The target is a putative bacterial ArsR family transcriptional regulator.

Target sequence: MTATTDPSAAPECVHPEAVERVVRNAPAPAEVATVAALFKLLGDPTRARLLYALLEAGELCVCDLAAATGTSETTVSQALRLLRGADVVDGRREGRNVFYRLADSHVRMLLEVSRTHVSHPTGLEPR

Starting minibinder: SSEAAYEYIKSTLEEMIEAGRVDPDRLLIAAVLFYVAAKRGAEEERIEELERALREAKEMLKAQ

Predicted starting complex, target first:
Amino acid sequence: MTATTDPSAAPECVHPEAVERVVRNAPAPAEVATVAALFKLLGDPTRARLLYALLEAGELCVCDLAAATGTSETTVSQALRLLRGADVVDGRREGRNVFYRLADSHVRMLLEVSRTHVSHPTGLEPR
Amino acid sequence: SSEAAYEYIKSTLEEMIEAGRVDPDRLLIAAVLFYVAAKRGAEEERIEELERALREAKEMLKAQ
């Protein structure tokens, strides 16, 4: 970065040392993509409701999920397909039914922390 | 790197636990980074360690 660049060029960085620090410490593109995909997946209220229903109940089939969340079975099935493809839920066949559950403890922990976060009053205060 | 991510999550959680006070935003960020680390195949022992720390910090936040 120099102060003598072409007048038609973009302005110089205001804080070049901070820019360098950010570039030096940038997460890998794959990490960024994983984080972005996670937020995109969780950014749907219907999918969020299904996930919290599974967190509460442990396992539910499509019809029970639909009843618990007030969502059509078609919509529930479509959401579960996306969640299963992203390894957020998995299904277990028992007789004629498939019971869905959260895929692992990592998903459960993320959902628990997120719920605790949004329930907490703003600010960093003890108790 | 995966080592740097692990150490960041661990130190962040330990700092809050030792202080007896949990910042909700830092906890959420730690949980997101933990999820990413687990999906990218971090060592199981490290994941279990971080999960225990996350759970402890979450319980502290609920009590605040």

All structures and all gains or losses in binding described here are computed predictions, and none has been checked by experiment.

## Variant 1

S1T+A63Y+Q64E comes out behind the starting design in the prediction. Binder Ser1 and Ala63 have no lasting contact with the target, and Gln64 only grazes target His120. The variant cannot be placed reliably, and so little original contact does not explain the loss.

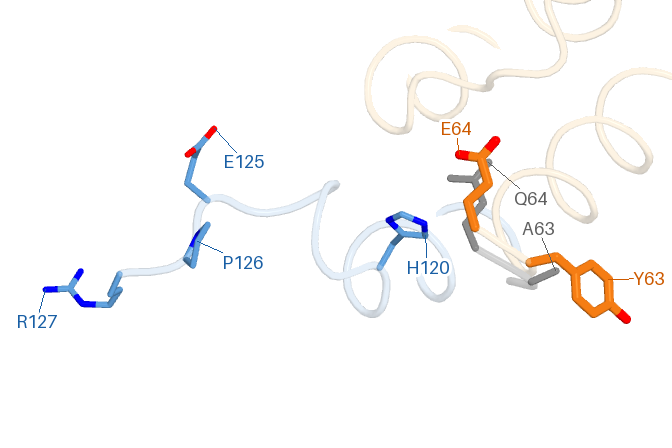
Q64E and A63Y near target His120, Glu125, Pro126 and Arg127, with old side chains gray, new ones orange and target residues blue. Throughout, dashed lines are the polar contacts of just the one model drawn; only those that persist from model to model count as bonds in the text.

## Variant 2

F34Y+R40N is predicted to improve binding and becomes the running best. On binder helix 2, Tyr34 keeps the phenylalanine's packing against target His106 and Met109 and adds a hydrogen bond to that histidine. Arg40 rests against target Glu31, whereas the shorter Asn40 hydrogen-bonds to target Thr34. Either new bond could contribute.

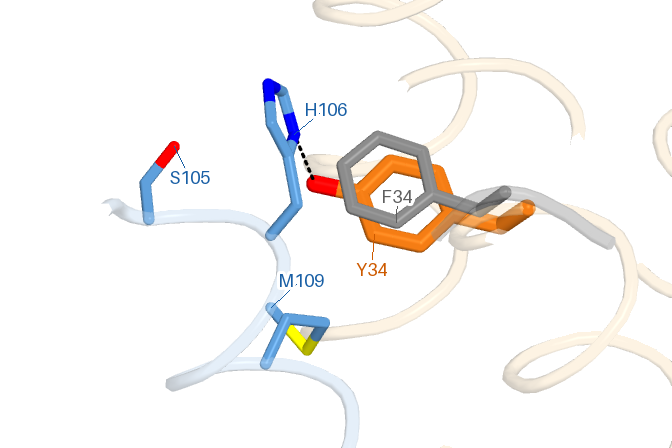
F34Y beside target Ser105, His106 and Met109.

## Variant 3

With L28Y+V36K, predicted affinity falls sharply. In the running best, helix 2 sets Leu28 against target Ser114 and His117, and Val36 against target Glu31, Thr34 and Val35. No dependable bound structure emerges, but a bulky ring or a long charged chain may fit these spots poorly.

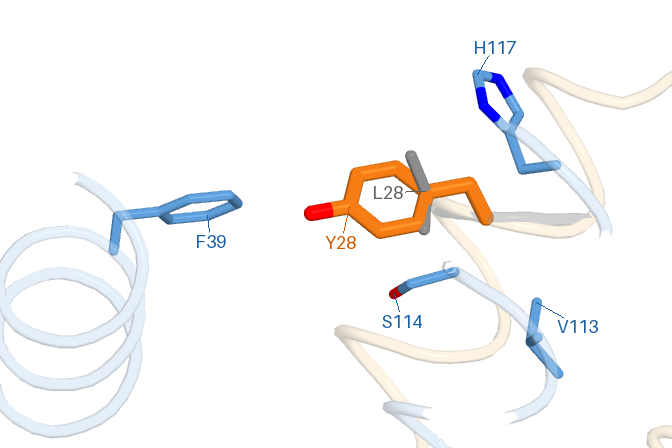
L28Y overlaid on the earlier design's pose, with target Phe39, Val113, Ser114 and His117.

## Variant 4

E7Q comes out ahead in the prediction and joins F34Y+R40N in the running best. Neither residue at this helix 1 position steadily touches the target. Elsewhere, binder Tyr35 and Lys39 gain packing against target Thr34, while binder Val36 loses target Val35. Removing the negative charge may help indirectly.

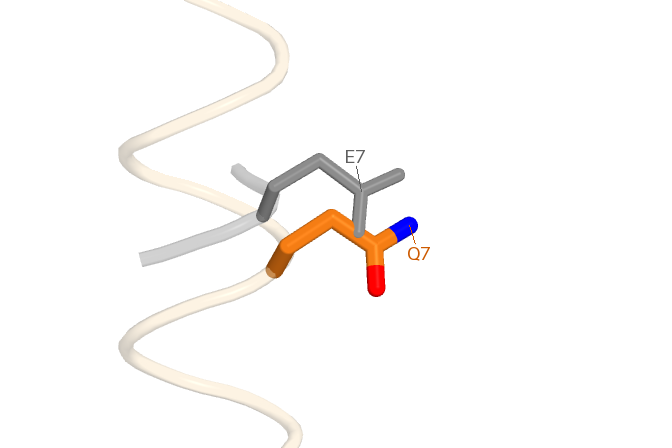
E7Q, with no target residue close enough to draw.

## Variant 5

R21N+D25E+L61A is expected to be a much weaker binder. Beforehand, binder loop residue Arg21 sits near the like-charged target Arg127, and binder Asp25 hydrogen-bonds to target His117. On helix 3, Leu61 lies against target Thr116 and His120. The new geometry is uncertain, but disturbing the hydrogen bond or packing could outweigh any relief from repulsion.

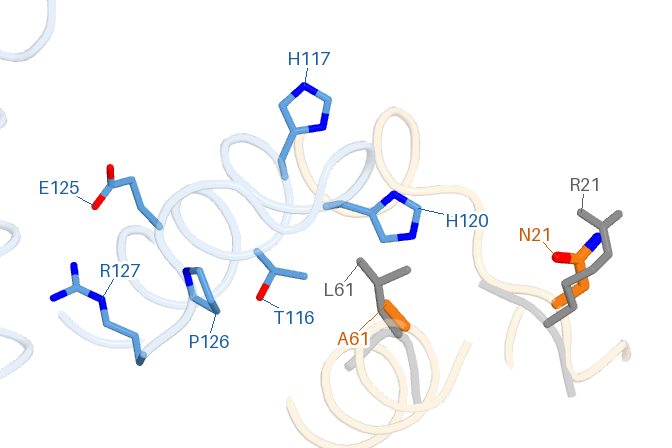
L61A and R21N with target Thr116, His117, His120 and Arg127.

## Variant 6

L54N+Q64L is predicted to impair binding severely. Leu54 on binder helix 3 meets target Met109, while the terminal Gln64 only brushes target His120 and Glu125. Polar asparagine is plausibly a poor partner for methionine, though the variant has no trustworthy placement and the two changes are not separated.

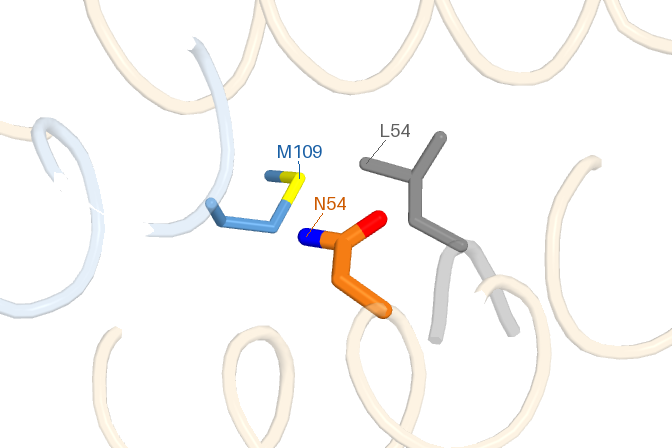
L54N next to target Met109.

## Variant 7

P24S+Y35Q lands far behind in the prediction. Binder Pro24 only skims target His117 and His120, but Tyr35, also on helix 2, spans target Thr34, Leu38, His106 and Val107. How the variant would sit is unclear; glutamine probably cannot replace such a broad aromatic surface.

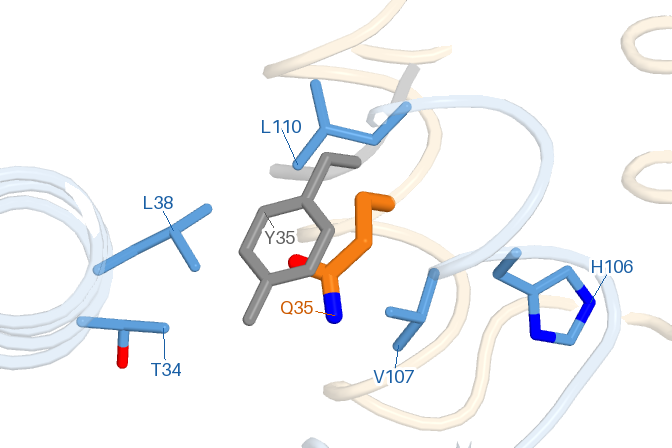
Y35Q among target Thr34, Leu38, His106, Val107 and Leu110.

## Variant 8

For P24V+L27V+K58R, predicted affinity falls steeply. Besides the lightly engaged Pro24, the binder replaces Leu27, which contacts target Val113, and Lys58, which lies along target Glu112 and Thr116 and forms a salt bridge with the glutamate. Arginine keeps the charge, so altered shape at any of these sites is a likelier cause, though no reliable complex confirms it.

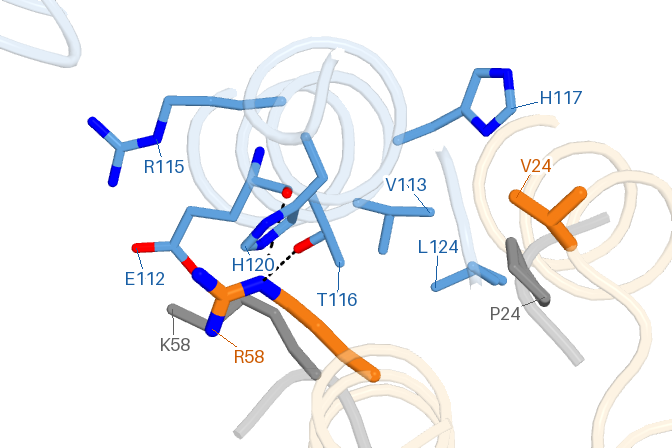
K58R and P24V with target Glu112, Val113, Thr116, His117 and His120.

## Variant 9

V32I is predicted to impair binding. On helix 2, isoleucine reaches target Leu38, Phe39 and Leu110 as marginally as valine does, and binder Val36 regains target Val35. The extra carbon adds no firm packing of its own, and the contacts leave the decline unexplained.

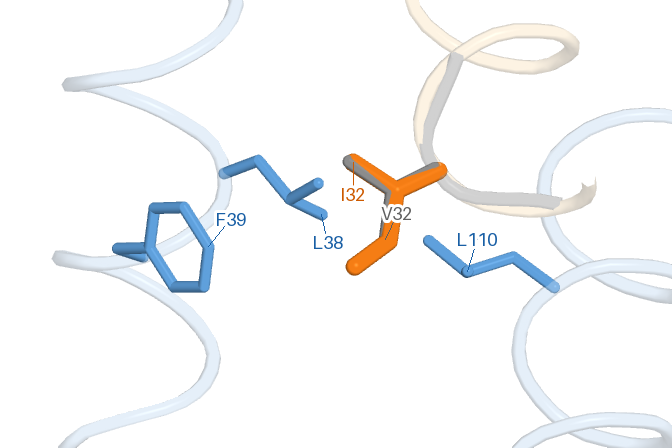
V32I facing target Leu38, Phe39 and Leu110.

## Variant 10

Y34L+K39W+R55A is expected to bind far more weakly. The binder gives up the Tyr34 side chain that hydrogen-bonds to target His106, the Lys39 charge that pairs with target Asp104, and the Arg55 chain that leans on target Met109. Any of these could matter, and the replacements' contacts cannot be assigned.

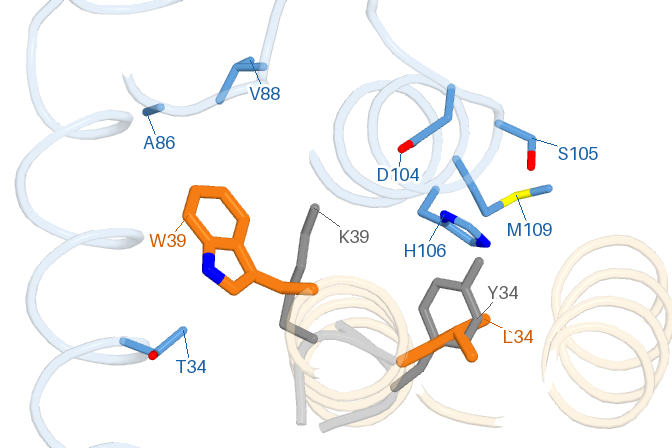
K39W and Y34L with target Thr34, Asp104, His106 and Met109.

## Variant 11

A5R leaves predicted affinity about level, so the running best stands. Unlike alanine, Arg5 reaches from helix 1 to form a salt bridge with target Glu31, while binder Asn40 loses contact with target Ala30. Salt bridges near solvent often yield little because water competes for both charges, which may apply here.

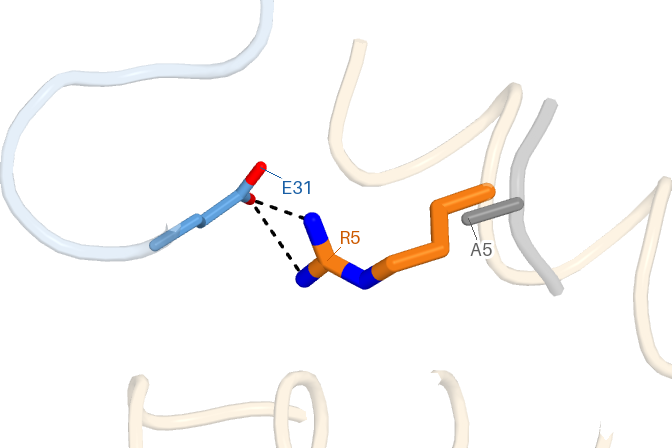
A5R beside target Glu31.

## Variant 12

A42M comes out far behind in the prediction. This binder loop position has no persistent target contact before or after. Binder Tyr35 loses target Thr34 as binder Val36 gains target Val35, hinting that helix 2 shifts, but the contacts do not account for so large a drop.

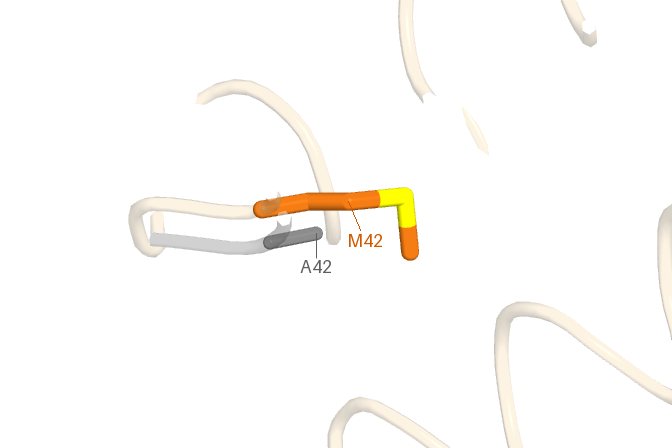
A42M, with no target residue within drawing range.

## Variant 13

L27Q is expected to be a weaker binder. Gln27 on helix 2 still meets target Val113, though binder Lys62 loses target Thr116. An amide presumably suits the valine's nonpolar surface less well than leucine does, even when the contact survives.

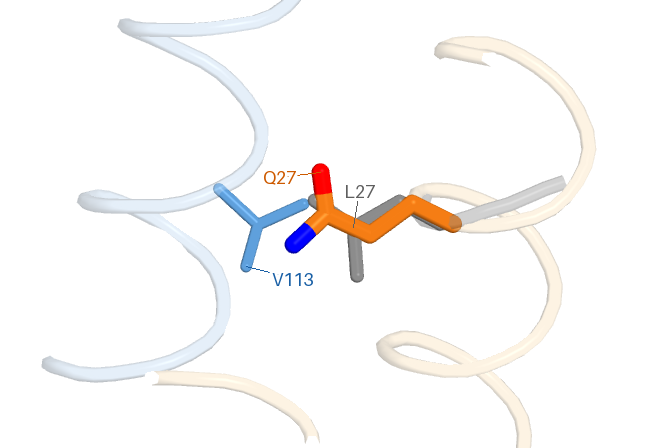
L27Q against target Val113.

## Variant 14

With I47T+R55G+Q64R, predicted affinity falls a long way. Binder position 47 stays marginal to target His106, Gly55 scarcely reaches target Met109, and binder Glu51 loses that methionine too. New contacts, from Arg64 to target Leu124 and from Lys39 to the backbone of target Asp87, do not compensate. Glycine may both uncover the methionine and loosen helix 3.

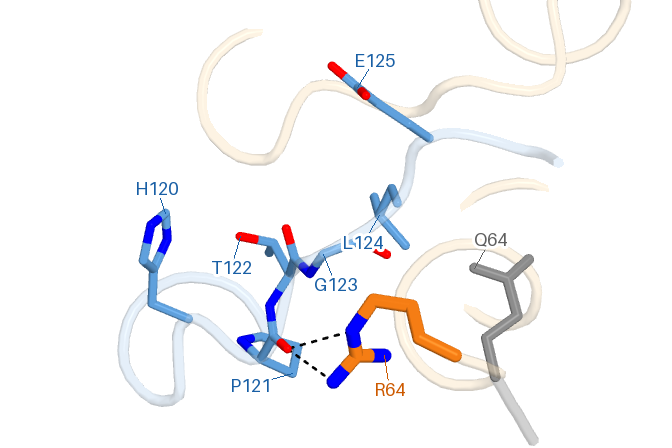
Q64R along the target stretch from His120 to Glu125.

## Variant 15

Y35L+V36N+L61N is predicted to impair binding greatly. The binder loses its Tyr35 ring, and polar asparagines replace Val36, against target Glu31 and Thr34, and Leu61, against target Thr116 and His120. No convincing bound arrangement is found, but poorer packing across both helices is a reasonable inference.

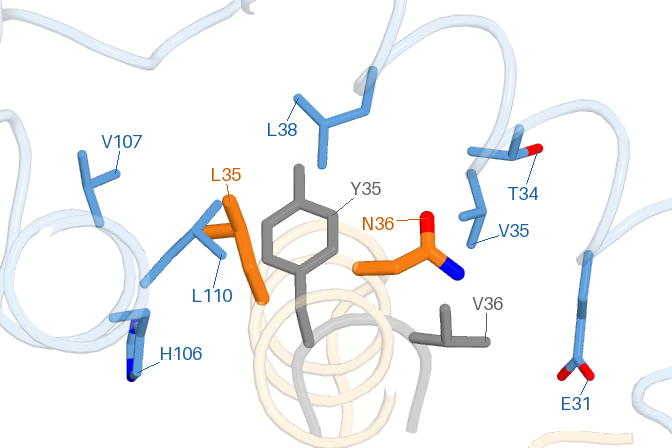
Y35L and V36N with target Glu31, Thr34, Leu38, His106 and Val107.

## Variant 16

R21K+L27I+K39F falls far behind in the prediction. Binder Lys21 avoids the repulsion from target Arg127, and Ile27 retains target Val113. Binder Phe39 still touches target Thr34 but cannot form the salt bridge to target Asp104. The hydrogen bonds to target His117 and His106 also disappear, so lost polar pairings may be the cost.

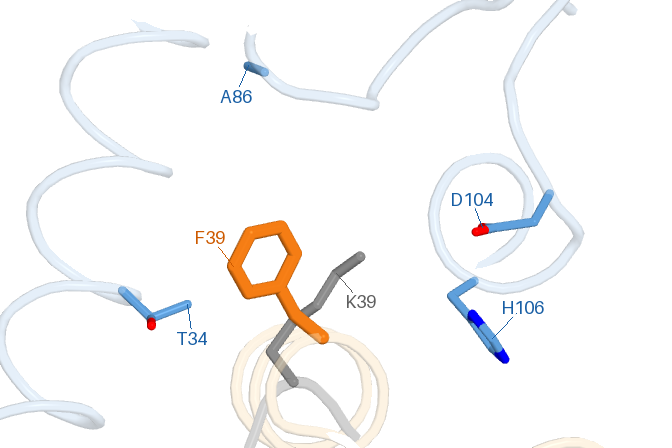
K39F near target Thr34, Ala86, Asp104 and His106.

## Variant 17

L61V makes predicted affinity fall sharply. Binder Val61 still contacts target Thr116 and His120, but the backbone hydrogen bond to that histidine is gone. Binder Lys62 loses target Thr116, and binder Tyr35 and Lys39 lose target Thr34, despite gains at target Val35 and Ser105. Shorter, beta-branched valine may change how the whole binder seats.

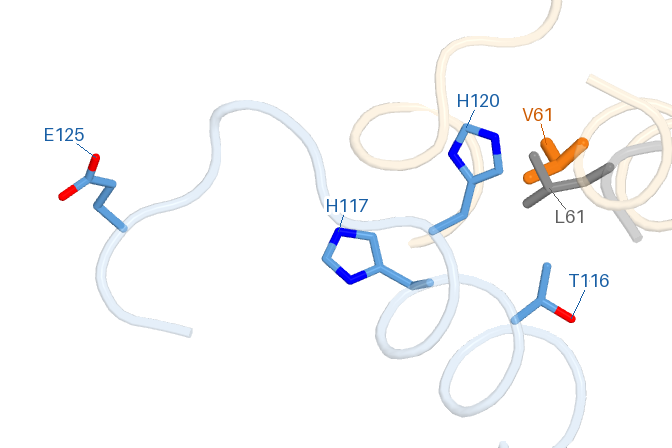
L61V beside target Thr116, His117, His120 and Glu125.

## Variant 18

A5R+V32I+K58N comes out ahead in the prediction and becomes the running best. Binder Arg5 pairs with target Glu31, and Ile32 remains loosely engaged. Asn58 trades lysine's salt bridge with target Glu112 for packing against target Val113 and a hydrogen bond to target Thr116. Since A5R alone is neutral and V32I alone is unfavorable, K58N is a plausible contributor, but it is never tested alone and the combination may matter.

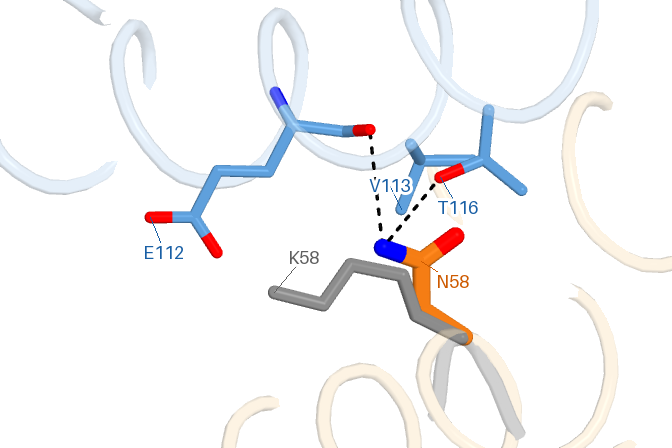
K58N with target Glu112, Val113 and Thr116.

## What the predictions favor

The overall best carries A5R+E7Q+V32I+F34Y+R40N+K58N and is expected to be a much stronger binder than the start, with a confidently modelled interface.

Final sequence: SSEARYQYIKSTLEEMIEAGRVDPDRLLIAAILYYVAAKNGAEEERIEELERALREANEMLKAQ

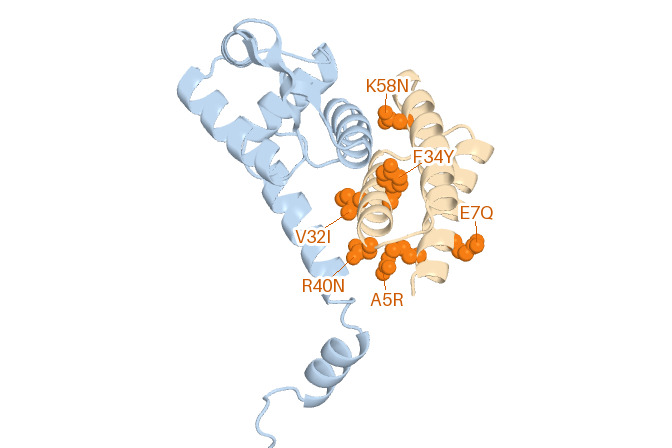
The final complex, with the target pale blue, the binder pale orange and side chains that differ from the start as orange spheres.

Binder helices 2 and 3 carry the interface. The predictions favor aromatic Tyr34 and Tyr35 around target His106, and nonpolar Leu27, Leu28, Leu54 and Leu61 along the target stretch from Met109 to His120. The evidence is cleanest for Leu27 and Leu61, where single changes lower predicted affinity.

Around that core, they favor designs with well-matched polar partners: binder Asp25 for target His117, Lys39 for target Asp104, and short asparagines at 40 and 58 for target Thr34 and Thr116. Away from the interface, neutral Gln7 is preferred to glutamate and small Ala42 to methionine.

They argue against shortening the core leucines or making them polar, removing the tyrosine rings, putting an aromatic at binder position 39, or cutting back binder Arg55 over target Met109, although most of these warnings rest on variants with several changes.